Stepwise computational mutagenesis of an antibody Fv against an actinomycete RecA/RadA recombinase

The target was a RecA/RadA recombinase from Actinomycetes, and the chain used may be only one domain of it. Recombinases of this family are best known for driving DNA strand exchange during homologous recombination. The site was built mostly from β-strands, with loops at its margins, and it offered a mixture of small, greasy and polar residues with one prominent acidic side chain. The binder was an antibody Fv, a VH paired with a VL. The structures were all predicted, and each verdict on binding was computed from them; nothing here was measured.

Target sequence: MATNEVFRDADHLTLPVAEGVKSGAPVTVGSLVGVAITDRADDGTATVRLKGASLLPVTGGGITQVGTPVYITSAGALNITATDNTLFGYALATKSSGSAEIPVRIAQV

Starting Fv: VH: QVQLQQSGAELVKPGASVKLSCKASGYTSIVSAMNWVRQRPEQGLEWIGWIISFIGLIQYNEKFKGKATLTTDTSSSTAYMQLSRLTSEDSAVYFCARYEFATPSSYWGQGTLVTVSA VL: DIVMTQSPATLSVTPGDRVSLSCRASQSLEEFLHWYQQKSHESPRLLIKYATSLQSGIPSRFSGSGSGSDFTLSINSVEPEDVGVYYCQNVYQGTKTFGAGTKLELK

Here is the predicted structure of the unmutated complex.
């Protein structure tokens, strides 16, 4: 084990994020997806949790089955449309059509 | 309809712990969020935290980390909140509030009065 | 942390009045805000979910509007039974912070 190792498991990483990212926000960093657990700092970074689940706002149509794929847009919005979006994770509850907050498991890329 | 029945009033001494219960009945989803909310005398609502049944996901308001501990017993459809190291500032009514994701809808218990008195 | 600011703190009204209650968040919540009513000695009751959706069983005189950081609960003709405290609640990204409430009372 190297003495200069900073993050052994890499479940939480300080990564560059977009302007305006606040703690709790779903984010993408390249192919990585996660939830910011700090606000974006002056240097343009936030600490991002890359695994686990969070209670998150999801838009779009209804979800009738647990395990339905959830996608993130370039603007950081979660929805169930795959086209032009990045896989973010999987729904852990059903929802009616329209915006609702549900638990979402973060996908491992 | 979901109905929530909370445990009875508690009168305890400073430094003690108390464990409050909230039992759900009626047709309930397996996965739902149970929220806990404090209301001190003549004050507003304070969110304490929530726990999602079966998956065990929990989030606390930072103010209540170390004070409140949330658990569930899925076999009895009961959520629990333990409050530790009680002081007079913890004297309040404590509500449970269940959120059903699919409907969506929120259901509230009747509240439990906790009085901390020397 | 997201700060929820409700105004006015108290609103004195006459039955039949049209009233508006304000809730402002310190950051955008999009539409992820709920409104509750709490009458004296009762548990809170959900009125409006996700800023604009009227909860089943709530009278149509209640409505919600707004998005982002500014939200309004409206009562188009106040009735005596509407006396109580009204709370907004952030439901964005897992936190569940309440505003301090607006007390609605009769003149």
């Amino acid at each position: 084990m190297a003495t200069n190792e900073v993050f052994r498991d890499a479940d939480h990483l300080t990564l560059p994020v977009a302007e305006g990212v606040k703690s709790g926000a779903p984010v993408t960093v390249g192919s990585l997806v996660g939830v910011a657990i700090t606000d974006r700092a002056d240097d343009g970074t936030a600490t991002v949790r890359l695994k686990g689940a969070s209670l998150l706002p999801v838009t779009g149509g209804g979800i009738t089955q647990v395990g339905t794929p959830v996608y993130i847009t370039s603007a950081g919005a979660l929805n169930i449309t795959a086209t032009d979006n990045t896989l973010f994770g999987y729904a852990l509850a059903t929802k009616s059509s329209g915006s609702a907050e549900i638990p979402v498991r973060i996908a491992q890329v | 309809q979901v109905q929530l029945q909370q445990s009875g009033a508690e009168l305890v001494k400073p430094g003690a712990s108390v464990k409050l219960s909230c039992k759900a009945s009626g047709y309930t989803s397996i996965v739902s969020a149970m929220n806990w909310v404090r209301q001190r005398p003549e004050q507003g609502l304070e969110w304490i935290g929530w726990i999602i049944s079966f998956i065990g996901l929990i989030q606390y308001n930072e103010k209540f980390k170390g004070k409140a501990t949330l658990t569930t017993d899925t076999s009895s459809s009961t959520a629990y909140m333990q409050l530790s190291r009680l002081t007079s500032e913890d004297s309040a009514v404590y509500f449970c509030a269940r959120y059903e994701f699919a409907t969506p809808s929120s259901y509230w218990g009747q509240g439990t009065l906790v009085t901390v008195s020397a | 942390d997201i700060v929820m600011t409700q105004s006015p703190a108290t609103l004195s009204v006459t039955p039949g009045d049209r009233v508006s209650l304000s809730c402002r968040a310190s950051q955008s919540l999009e539409e992820f805000l709920h409104w509750y009513q709490q009458k004296s000695h009762e548990s809170p009751r959900l009125l409006i979910k996700y800023a604009t959706s009227l909860q089943s069983g709530i009278p149509s005189r209640f409505s919600g509007s707004g998005s982002g950081s500014d939200f309004t609960l409206s009562i188009n003709s106040v009735e005596p039974e509407d006396v109580g405290v009204y709370y907004c609640q952030n439901v964005y990204q897992g936190t569940k912070t309440f505003g301090a409430g607006t007390k609605l009372e009769l003149k």

Residues are numbered sequentially along each chain, not by an antibody numbering scheme. In the starting model, VH covered target Leu55, Leu92, Ala93, Ile102 and Pro103, chiefly through Trp50, Ile52 and Ile55 of CDR-H2 and Phe101 of CDR-H3. VH Leu57 lay against target Ala53 and Ser54, and the backbone of VH Ala102 hydrogen-bonded to target Ser96. VL held the neighbouring side: Phe32 and Tyr92 met target Pro57, Tyr50 and Gln93 reached the stretch around target Ala100 and Glu101, and Lys96 formed a salt bridge with target Glu101. Each mutant below was compared with the incumbent, the best design at that point.

The first mutant carried G94K in CDR-L3 of VL. The predicted binding outcome for G94K, with the starting design as the point of comparison, was a large loss, and the incumbent was kept. Gly94 had joined its backbone to that of target Leu55 and had also hydrogen-bonded through its backbone to target Glu101. The lysine mutant gave no reliably placed interface, so its new contacts could not be read. A long charged side chain in place of none may have been hard to fit beside these backbone bonds.

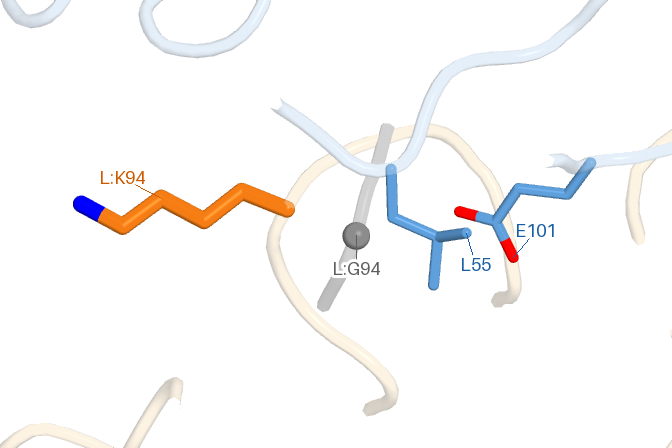
Close-up of VL G94K laid onto the earlier design's pose, with the old side chain in gray, the new one in orange and target Leu55 and Glu101 in blue. Here and below, any dashes link polar atoms that lie close in one sampled model; the description keeps to bonds found in a majority of the models.

The second mutant carried Q93S, one position earlier in CDR-L3. Incorporating Q93S was predicted to reduce affinity, and the incumbent stayed. VL Gln93 had rested against target Gly24, Ala25 and Pro57, with a backbone hydrogen bond to target Glu101. Ser93 kept only the contact with Gly24, and the backbone pairing of VL Gly94 with target Leu55 also disappeared. Serine is shorter than glutamine, which probably left this part of the target less well covered.

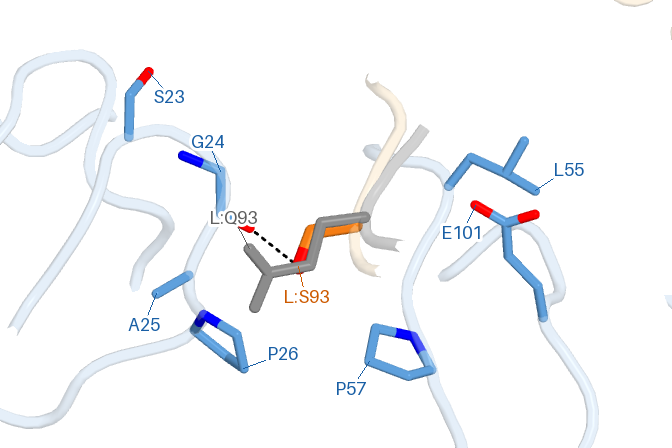
Close-up of VL Q93S with target Ser23, Gly24, Ala25, Pro26, Leu55, Pro57 and Glu101.

The third mutant combined W50K in CDR-H2 of VH with G94K in VL. When the Fv underwent W50K and G94K together, its complex with the target was predicted to form far less readily, and neither mutation was retained. VH Trp50 had covered target Leu55, a greasy contact that a charged lysine would be expected to serve poorly. No dependable pose was obtained, however, and G94K had already been a large loss alone, so the share due to W50K remained unknown.

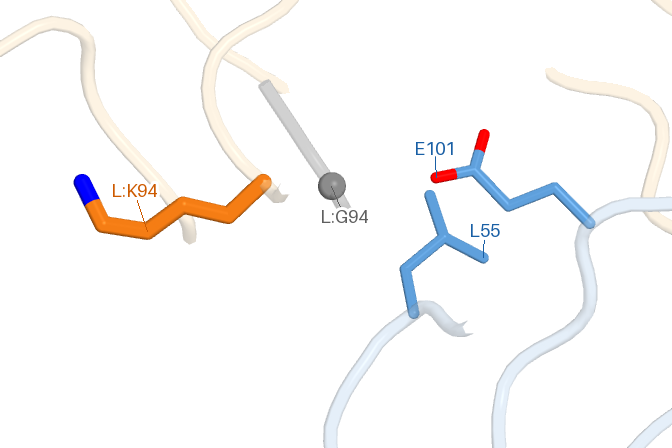
Close-up of VL G94K, from the mutant that also carried VH W50K, laid onto the earlier design's pose with target Leu55 and Glu101.

The fourth mutant paired A102S in CDR-H3 of VH with G94K in VL. The predicted binding outcome for A102S with G94K, against the same incumbent, was again a large loss, and the starting design was kept. VH Ala102 had used its backbone to hydrogen-bond to target Ser96, a bond that does not depend directly on the side chain. The interface was once more too uncertain to interpret, and the presence of G94K prevented any verdict on the serine.

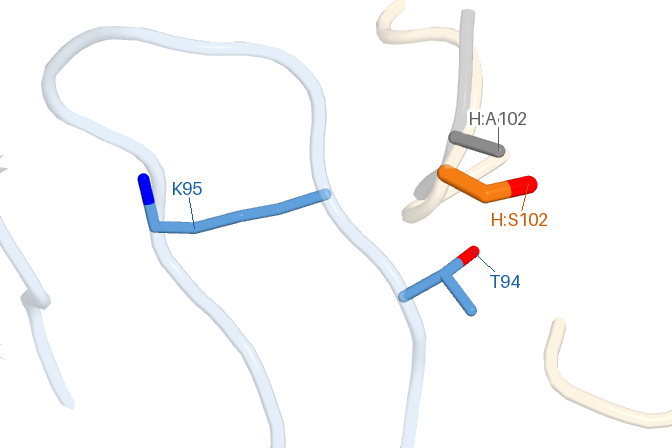
Close-up of VH A102S laid onto the earlier design's pose, with target Thr94 and Lys95.

The fifth mutant carried V31Q in CDR-H1 of VH. Incorporating V31Q was predicted to boost affinity, and the mutant became the incumbent. Val31 had only grazed target Leu92 and Ala93. Gln31 settled against Ala93 and hydrogen-bonded to target Thr94, both to its backbone and to its side chain. A contact between VL Gln27 and target Lys22 was lost. A polar side chain able to hydrogen-bond probably suited this polar spot better than valine, which cannot.

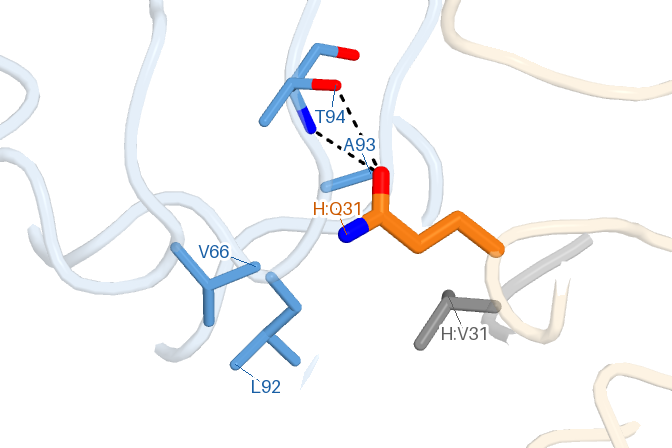
Close-up of VH V31Q with target Val66, Leu92, Ala93 and Thr94.

The next mutant carried F32I in CDR-L1 of VL. When the Fv underwent F32I, its complex with the target was predicted to form far less readily, and the incumbent stood. Phe32 had lain across target Pro57, Ser99, Ala100 and Glu101, whereas Ile32 touched only Pro57. VL Glu31 lost its hydrogen bond and contact with target Ser99, and VH Leu57 lost target Ser54; a new contact between VL Val91 and target Glu101 did not make up for this. The smaller, non-aromatic side chain probably covered too little surface.

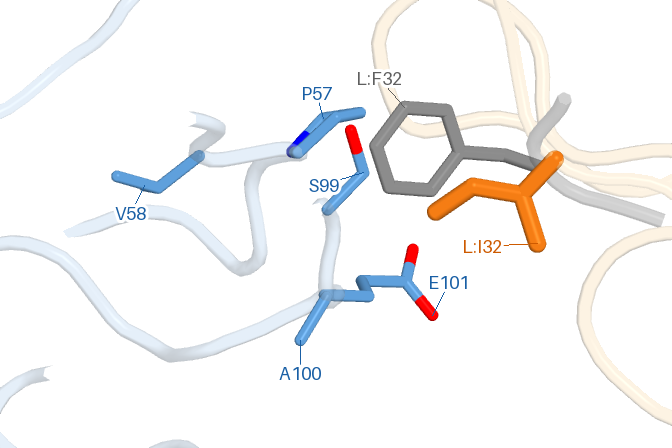
Close-up of VL F32I with target Pro57, Val58, Ser99, Ala100 and Glu101.

F54Y, in CDR-H2 of VH, followed. The predicted binding outcome for F54Y, relative to the incumbent with Gln31, was a gain, and the mutation was carried forward. Phe54 had made no lasting contact with the target. Tyr54 hydrogen-bonded through its side chain to the backbone of target Leu92. The added hydroxyl, the only difference between the two side chains, was the likely source of the improvement.

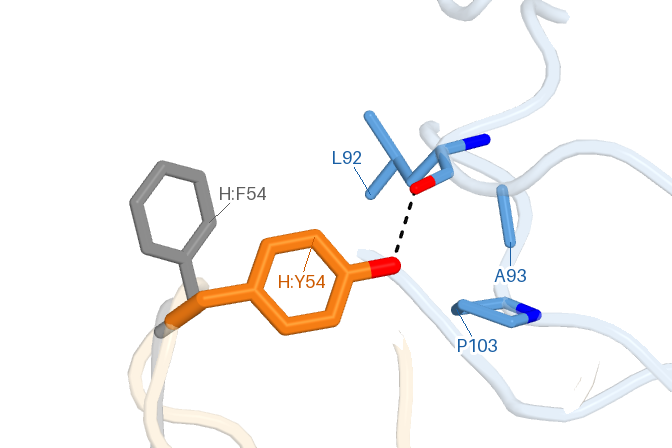
Close-up of VH F54Y with target Leu92, Ala93 and Pro103.

G94K in VL was then tried again, now on the incumbent carrying V31Q and F54Y. Incorporating G94K was predicted to reduce affinity, though by less than in the starting design, and glycine was kept. This time the interface could be read. Lys94 contacted target Ser23 and hydrogen-bonded to it, but both backbone hydrogen bonds of Gly94, to target Leu55 and Glu101, were gone, as was the one from VL Gln93 to Glu101. The new polar contact probably did not repay the loss of those bonds.

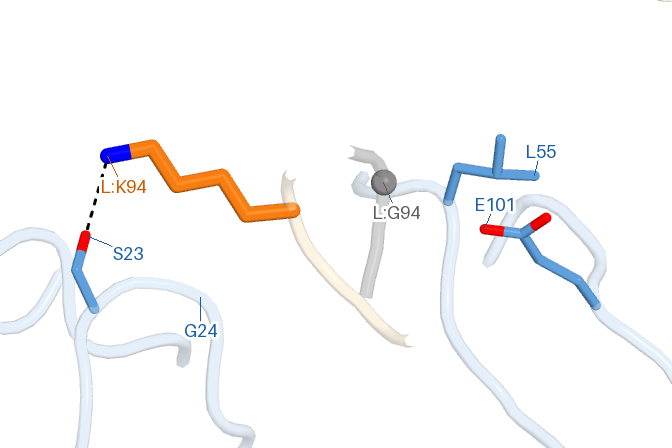
Close-up of VL G94K in the later design, with target Ser23, Gly24, Leu55 and Glu101.

The next mutant carried two VL mutations, E30R in CDR-L1 and Y92F in CDR-L3. When the Fv underwent E30R and Y92F, its complex with the target was predicted to form more readily, and both were carried forward. Glu30 had made no steady contact, and Arg30 only skimmed target Pro57, Thr59 and Ala77. Residue 92 rested on target Pro57 as either tyrosine or phenylalanine. These contacts hardly explained the gain, and it could not be assigned to either mutation.

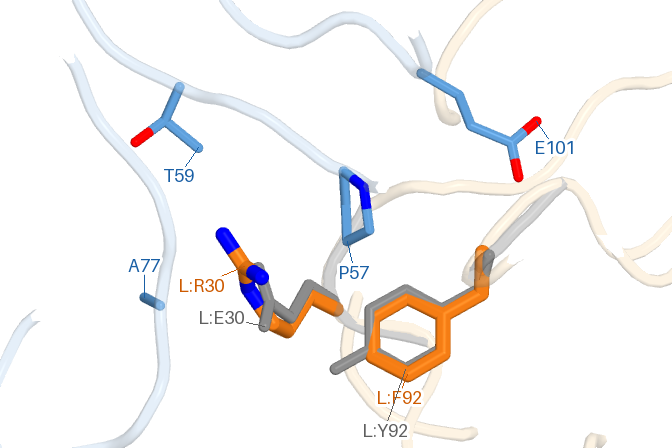
Close-up of VL Y92F and E30R with target Pro57, Thr59, Ala77 and Glu101.

Y50G, in CDR-L2 of VL, came next. The predicted binding outcome for Y50G, with the updated incumbent as the point of comparison, was a large loss, and tyrosine was retained. Tyr50 had covered target Ser99 and Ala100 and hydrogen-bonded through its side chain to the backbone of target Glu101. Gly50 touched nothing steadily. Glycine has no side chain with which to replace either the aromatic surface or the hydrogen bond, which probably accounted for the result.

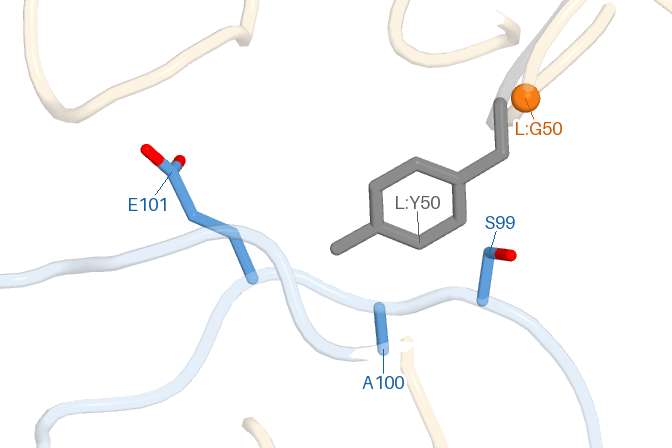
Close-up of VL Y50G with target Ser99, Ala100 and Glu101.

The following mutant carried I55F in CDR-H2 of VH. Incorporating I55F was predicted to reduce affinity sharply, and the incumbent was unchanged. Ile55 had sat against target Leu92 and Pro103, while Phe55 kept only Leu92. Also lost were the hydrogen bond from VH Tyr54 to the Leu92 backbone, the contact of VH Leu57 with target Ser54, and that of VL Gln93 with target Pro57. The larger aromatic ring probably fitted this spot less well than isoleucine.

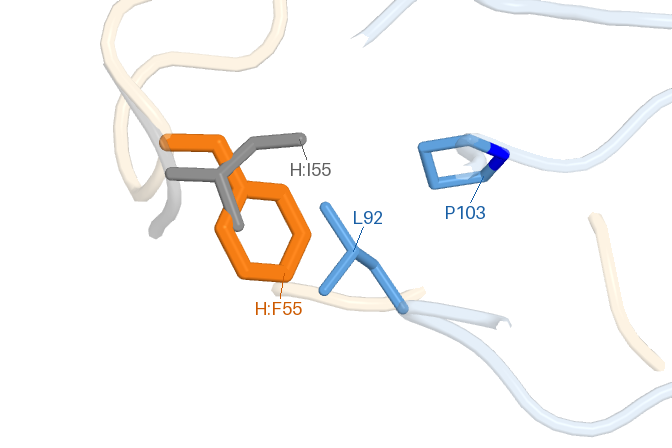
Close-up of VH I55F with target Leu92 and Pro103.

Q93T returned to CDR-L3 of VL. When the Fv underwent Q93T, its complex with the target was predicted to form less readily, and glutamine was kept. In the incumbent, Gln93 contacted target Gly24, Ala25 and Pro57, its side chain hydrogen-bonded to the Ala25 backbone, and its own backbone bonded to target Glu101. Thr93 kept Gly24 and Pro57 but neither hydrogen bond. Both backbone bonds of VL Gly94 vanished, as did the contact of VH Phe101 with target Ile102. Threonine, like serine, was probably too short to replace glutamine here.

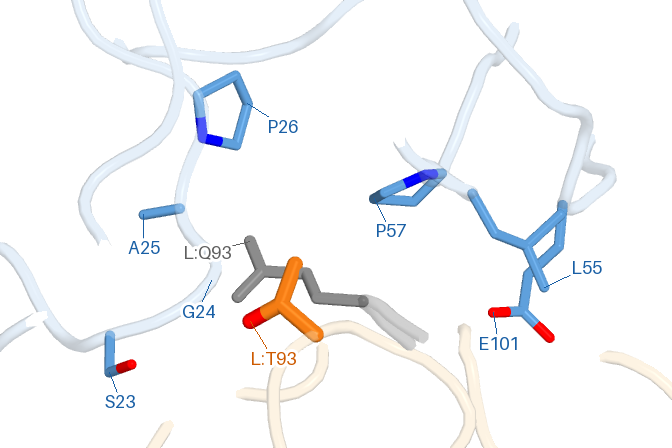
Close-up of VL Q93T with target Ser23, Gly24, Ala25, Pro26, Leu55, Pro57 and Glu101.

The next mutant carried I52L in CDR-H2 of VH. The predicted binding outcome for I52L, relative to the incumbent, was a large loss, and isoleucine stayed. Ile52 had lightly touched target Leu55 and Pro103; Leu52 made a firmer contact with Pro103 but none with Leu55. The only other recorded loss was the contact of VL Tyr50 with target Ser99. These modest changes did not explain so large a drop.

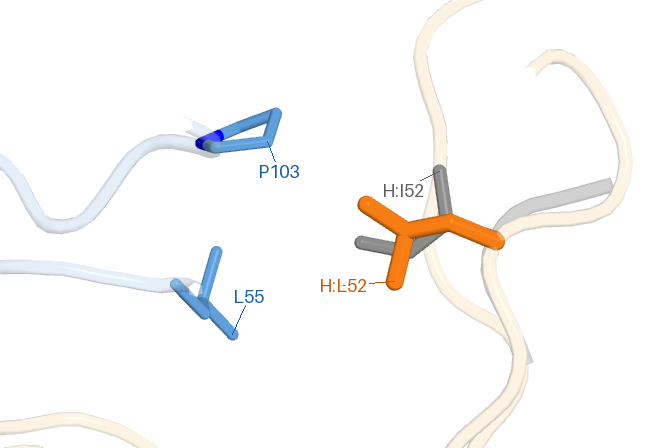
Close-up of VH I52L with target Leu55 and Pro103.

Q31E in CDR-H1 and A102K in CDR-H3, both in VH, were then introduced together. Incorporating Q31E and A102K was predicted to leave affinity about the same, and neither was carried forward. Glu31 kept the contact with target Ala93 and the hydrogen bonds to Thr94, and added a contact with Thr94. Lys102 kept the backbone hydrogen bond to target Ser96 and gained a contact with target Lys95, while VH Phe101 lost Ile102. The bonds kept at both positions were consistent with the small net effect.

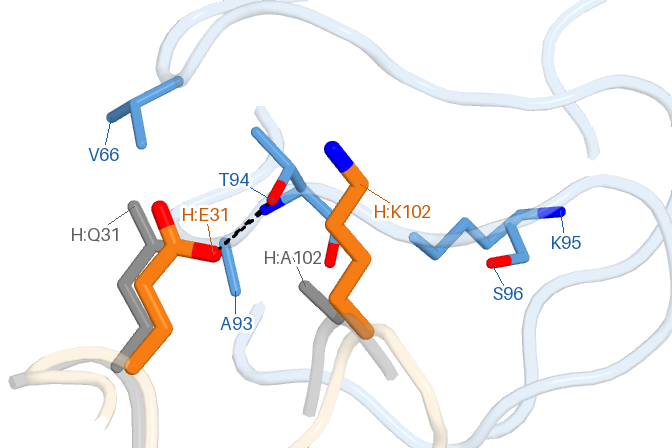
Close-up of VH Q31E and A102K with target Val66, Ala93, Thr94, Lys95 and Ser96.

Another double mutant joined F101W in CDR-H3 of VH to F92H in CDR-L3 of VL. When the Fv underwent F101W and F92H, its complex with the target was predicted to form far less readily, and both phenylalanines were kept. Phe101 had reached target Leu55, Ala93, Ile102 and Pro103, and Phe92 had rested on target Pro57. The mutant interface could not be placed with confidence, so neither the cause nor the responsible mutation could be identified.

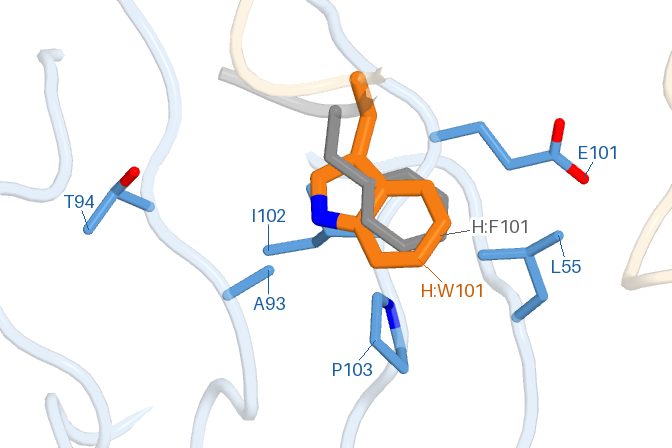
Close-up of VH F101W with target Leu55, Ala93, Thr94, Glu101, Ile102 and Pro103.

P104Q, in CDR-H3 of VH, was tested next. The predicted binding outcome for P104Q, against the incumbent, was a wash, and proline was kept. Pro104 had brushed target Ser96, and Gln104 did little more, grazing Ser96, Ser99 and Ala100. With such slight contacts on either side of the change, a neutral result was unsurprising.

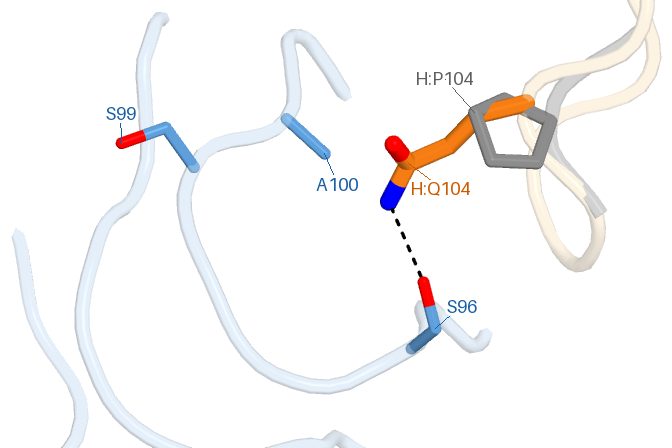
Close-up of VH P104Q with target Ser96, Ser99 and Ala100.

The next mutant changed two VL positions, with R30L in CDR-L1 and F92M in CDR-L3. Incorporating R30L and F92M was predicted to reduce affinity sharply, and the incumbent was kept. Leu30 brushed only target Ala77, whereas Arg30 had also skimmed Pro57 and Thr59. Met92 still rested on Pro57. Elsewhere, VH Phe101 lost target Ile102, and VL Gln93 lost both Pro57 and its backbone bond to Glu101. The pair may have weakened the surrounding contacts, but the two effects could not be separated.

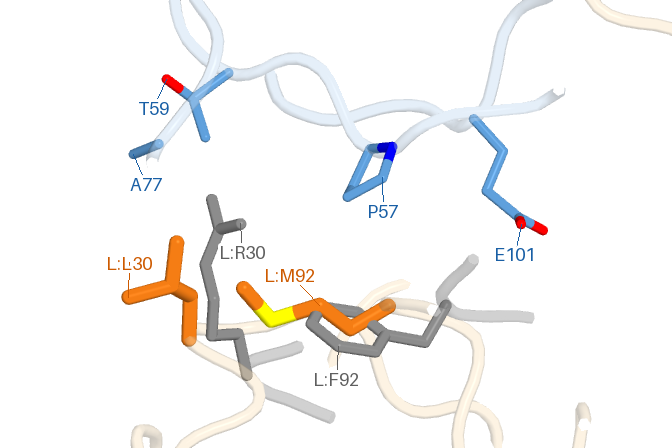
Close-up of VL F92M and R30L with target Pro57, Thr59, Ala77 and Glu101.

The best design overall was therefore the incumbent carrying V31Q and F54Y in VH and E30R and Y92F in VL. It was predicted to bind far better than the starting Fv, through a confidently modelled interface.

Best design: VH: QVQLQQSGAELVKPGASVKLSCKASGYTSIQSAMNWVRQRPEQGLEWIGWIISYIGLIQYNEKFKGKATLTTDTSSSTAYMQLSRLTSEDSAVYFCARYEFATPSSYWGQGTLVTVSA VL: DIVMTQSPATLSVTPGDRVSLSCRASQSLREFLHWYQQKSHESPRLLIKYATSLQSGIPSRFSGSGSGSDFTLSINSVEPEDVGVYYCQNVFQGTKTFGAGTKLELK

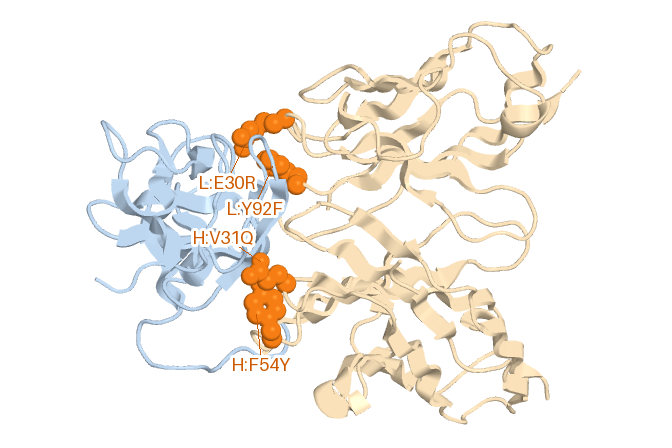
The whole final complex, with the target in pale blue, the binder in pale orange and the side chains that differ from the start as orange spheres.

Taken together, the predictions favored a binder that met this target with fitted greasy and aromatic surface, flanked by well-placed hydrogen bonds. On VL, they favored an aromatic residue at position 32 over target Pro57, Ser99 and Ala100, and a tyrosine at 50, which added a hydrogen bond to the Glu101 backbone. They favored glutamine at 93, where both serine and threonine fell short, and glycine at 94, where lysine lost in every background tried. On VH, isoleucine was favored at 52 and 55, and even the similar leucine at 52 was costly for reasons the contacts did not show. A hydrogen-bonding side chain at 31 suited target Thr94, and tyrosine at 54 suited the Leu92 backbone.

Other points were less certain. Arginine at VL 30 and phenylalanine at VL 92 were favored only as a pair. VH Trp50 and Phe101 covered greasy target residues, but their replacements were tested only alongside other mutations. VL Glu31 and Lys96, which bonded to target Ser99 and Glu101, were never varied, so keeping them is a precaution. VH 104 appeared tolerant, and VH 102 accepted lysine when paired with Q31E. The changes to avoid, on these predictions, were those that shortened VL 93, stripped aromatic surface from VL 32 or 50, enlarged VH 55, or placed a long charged side chain at VL 94.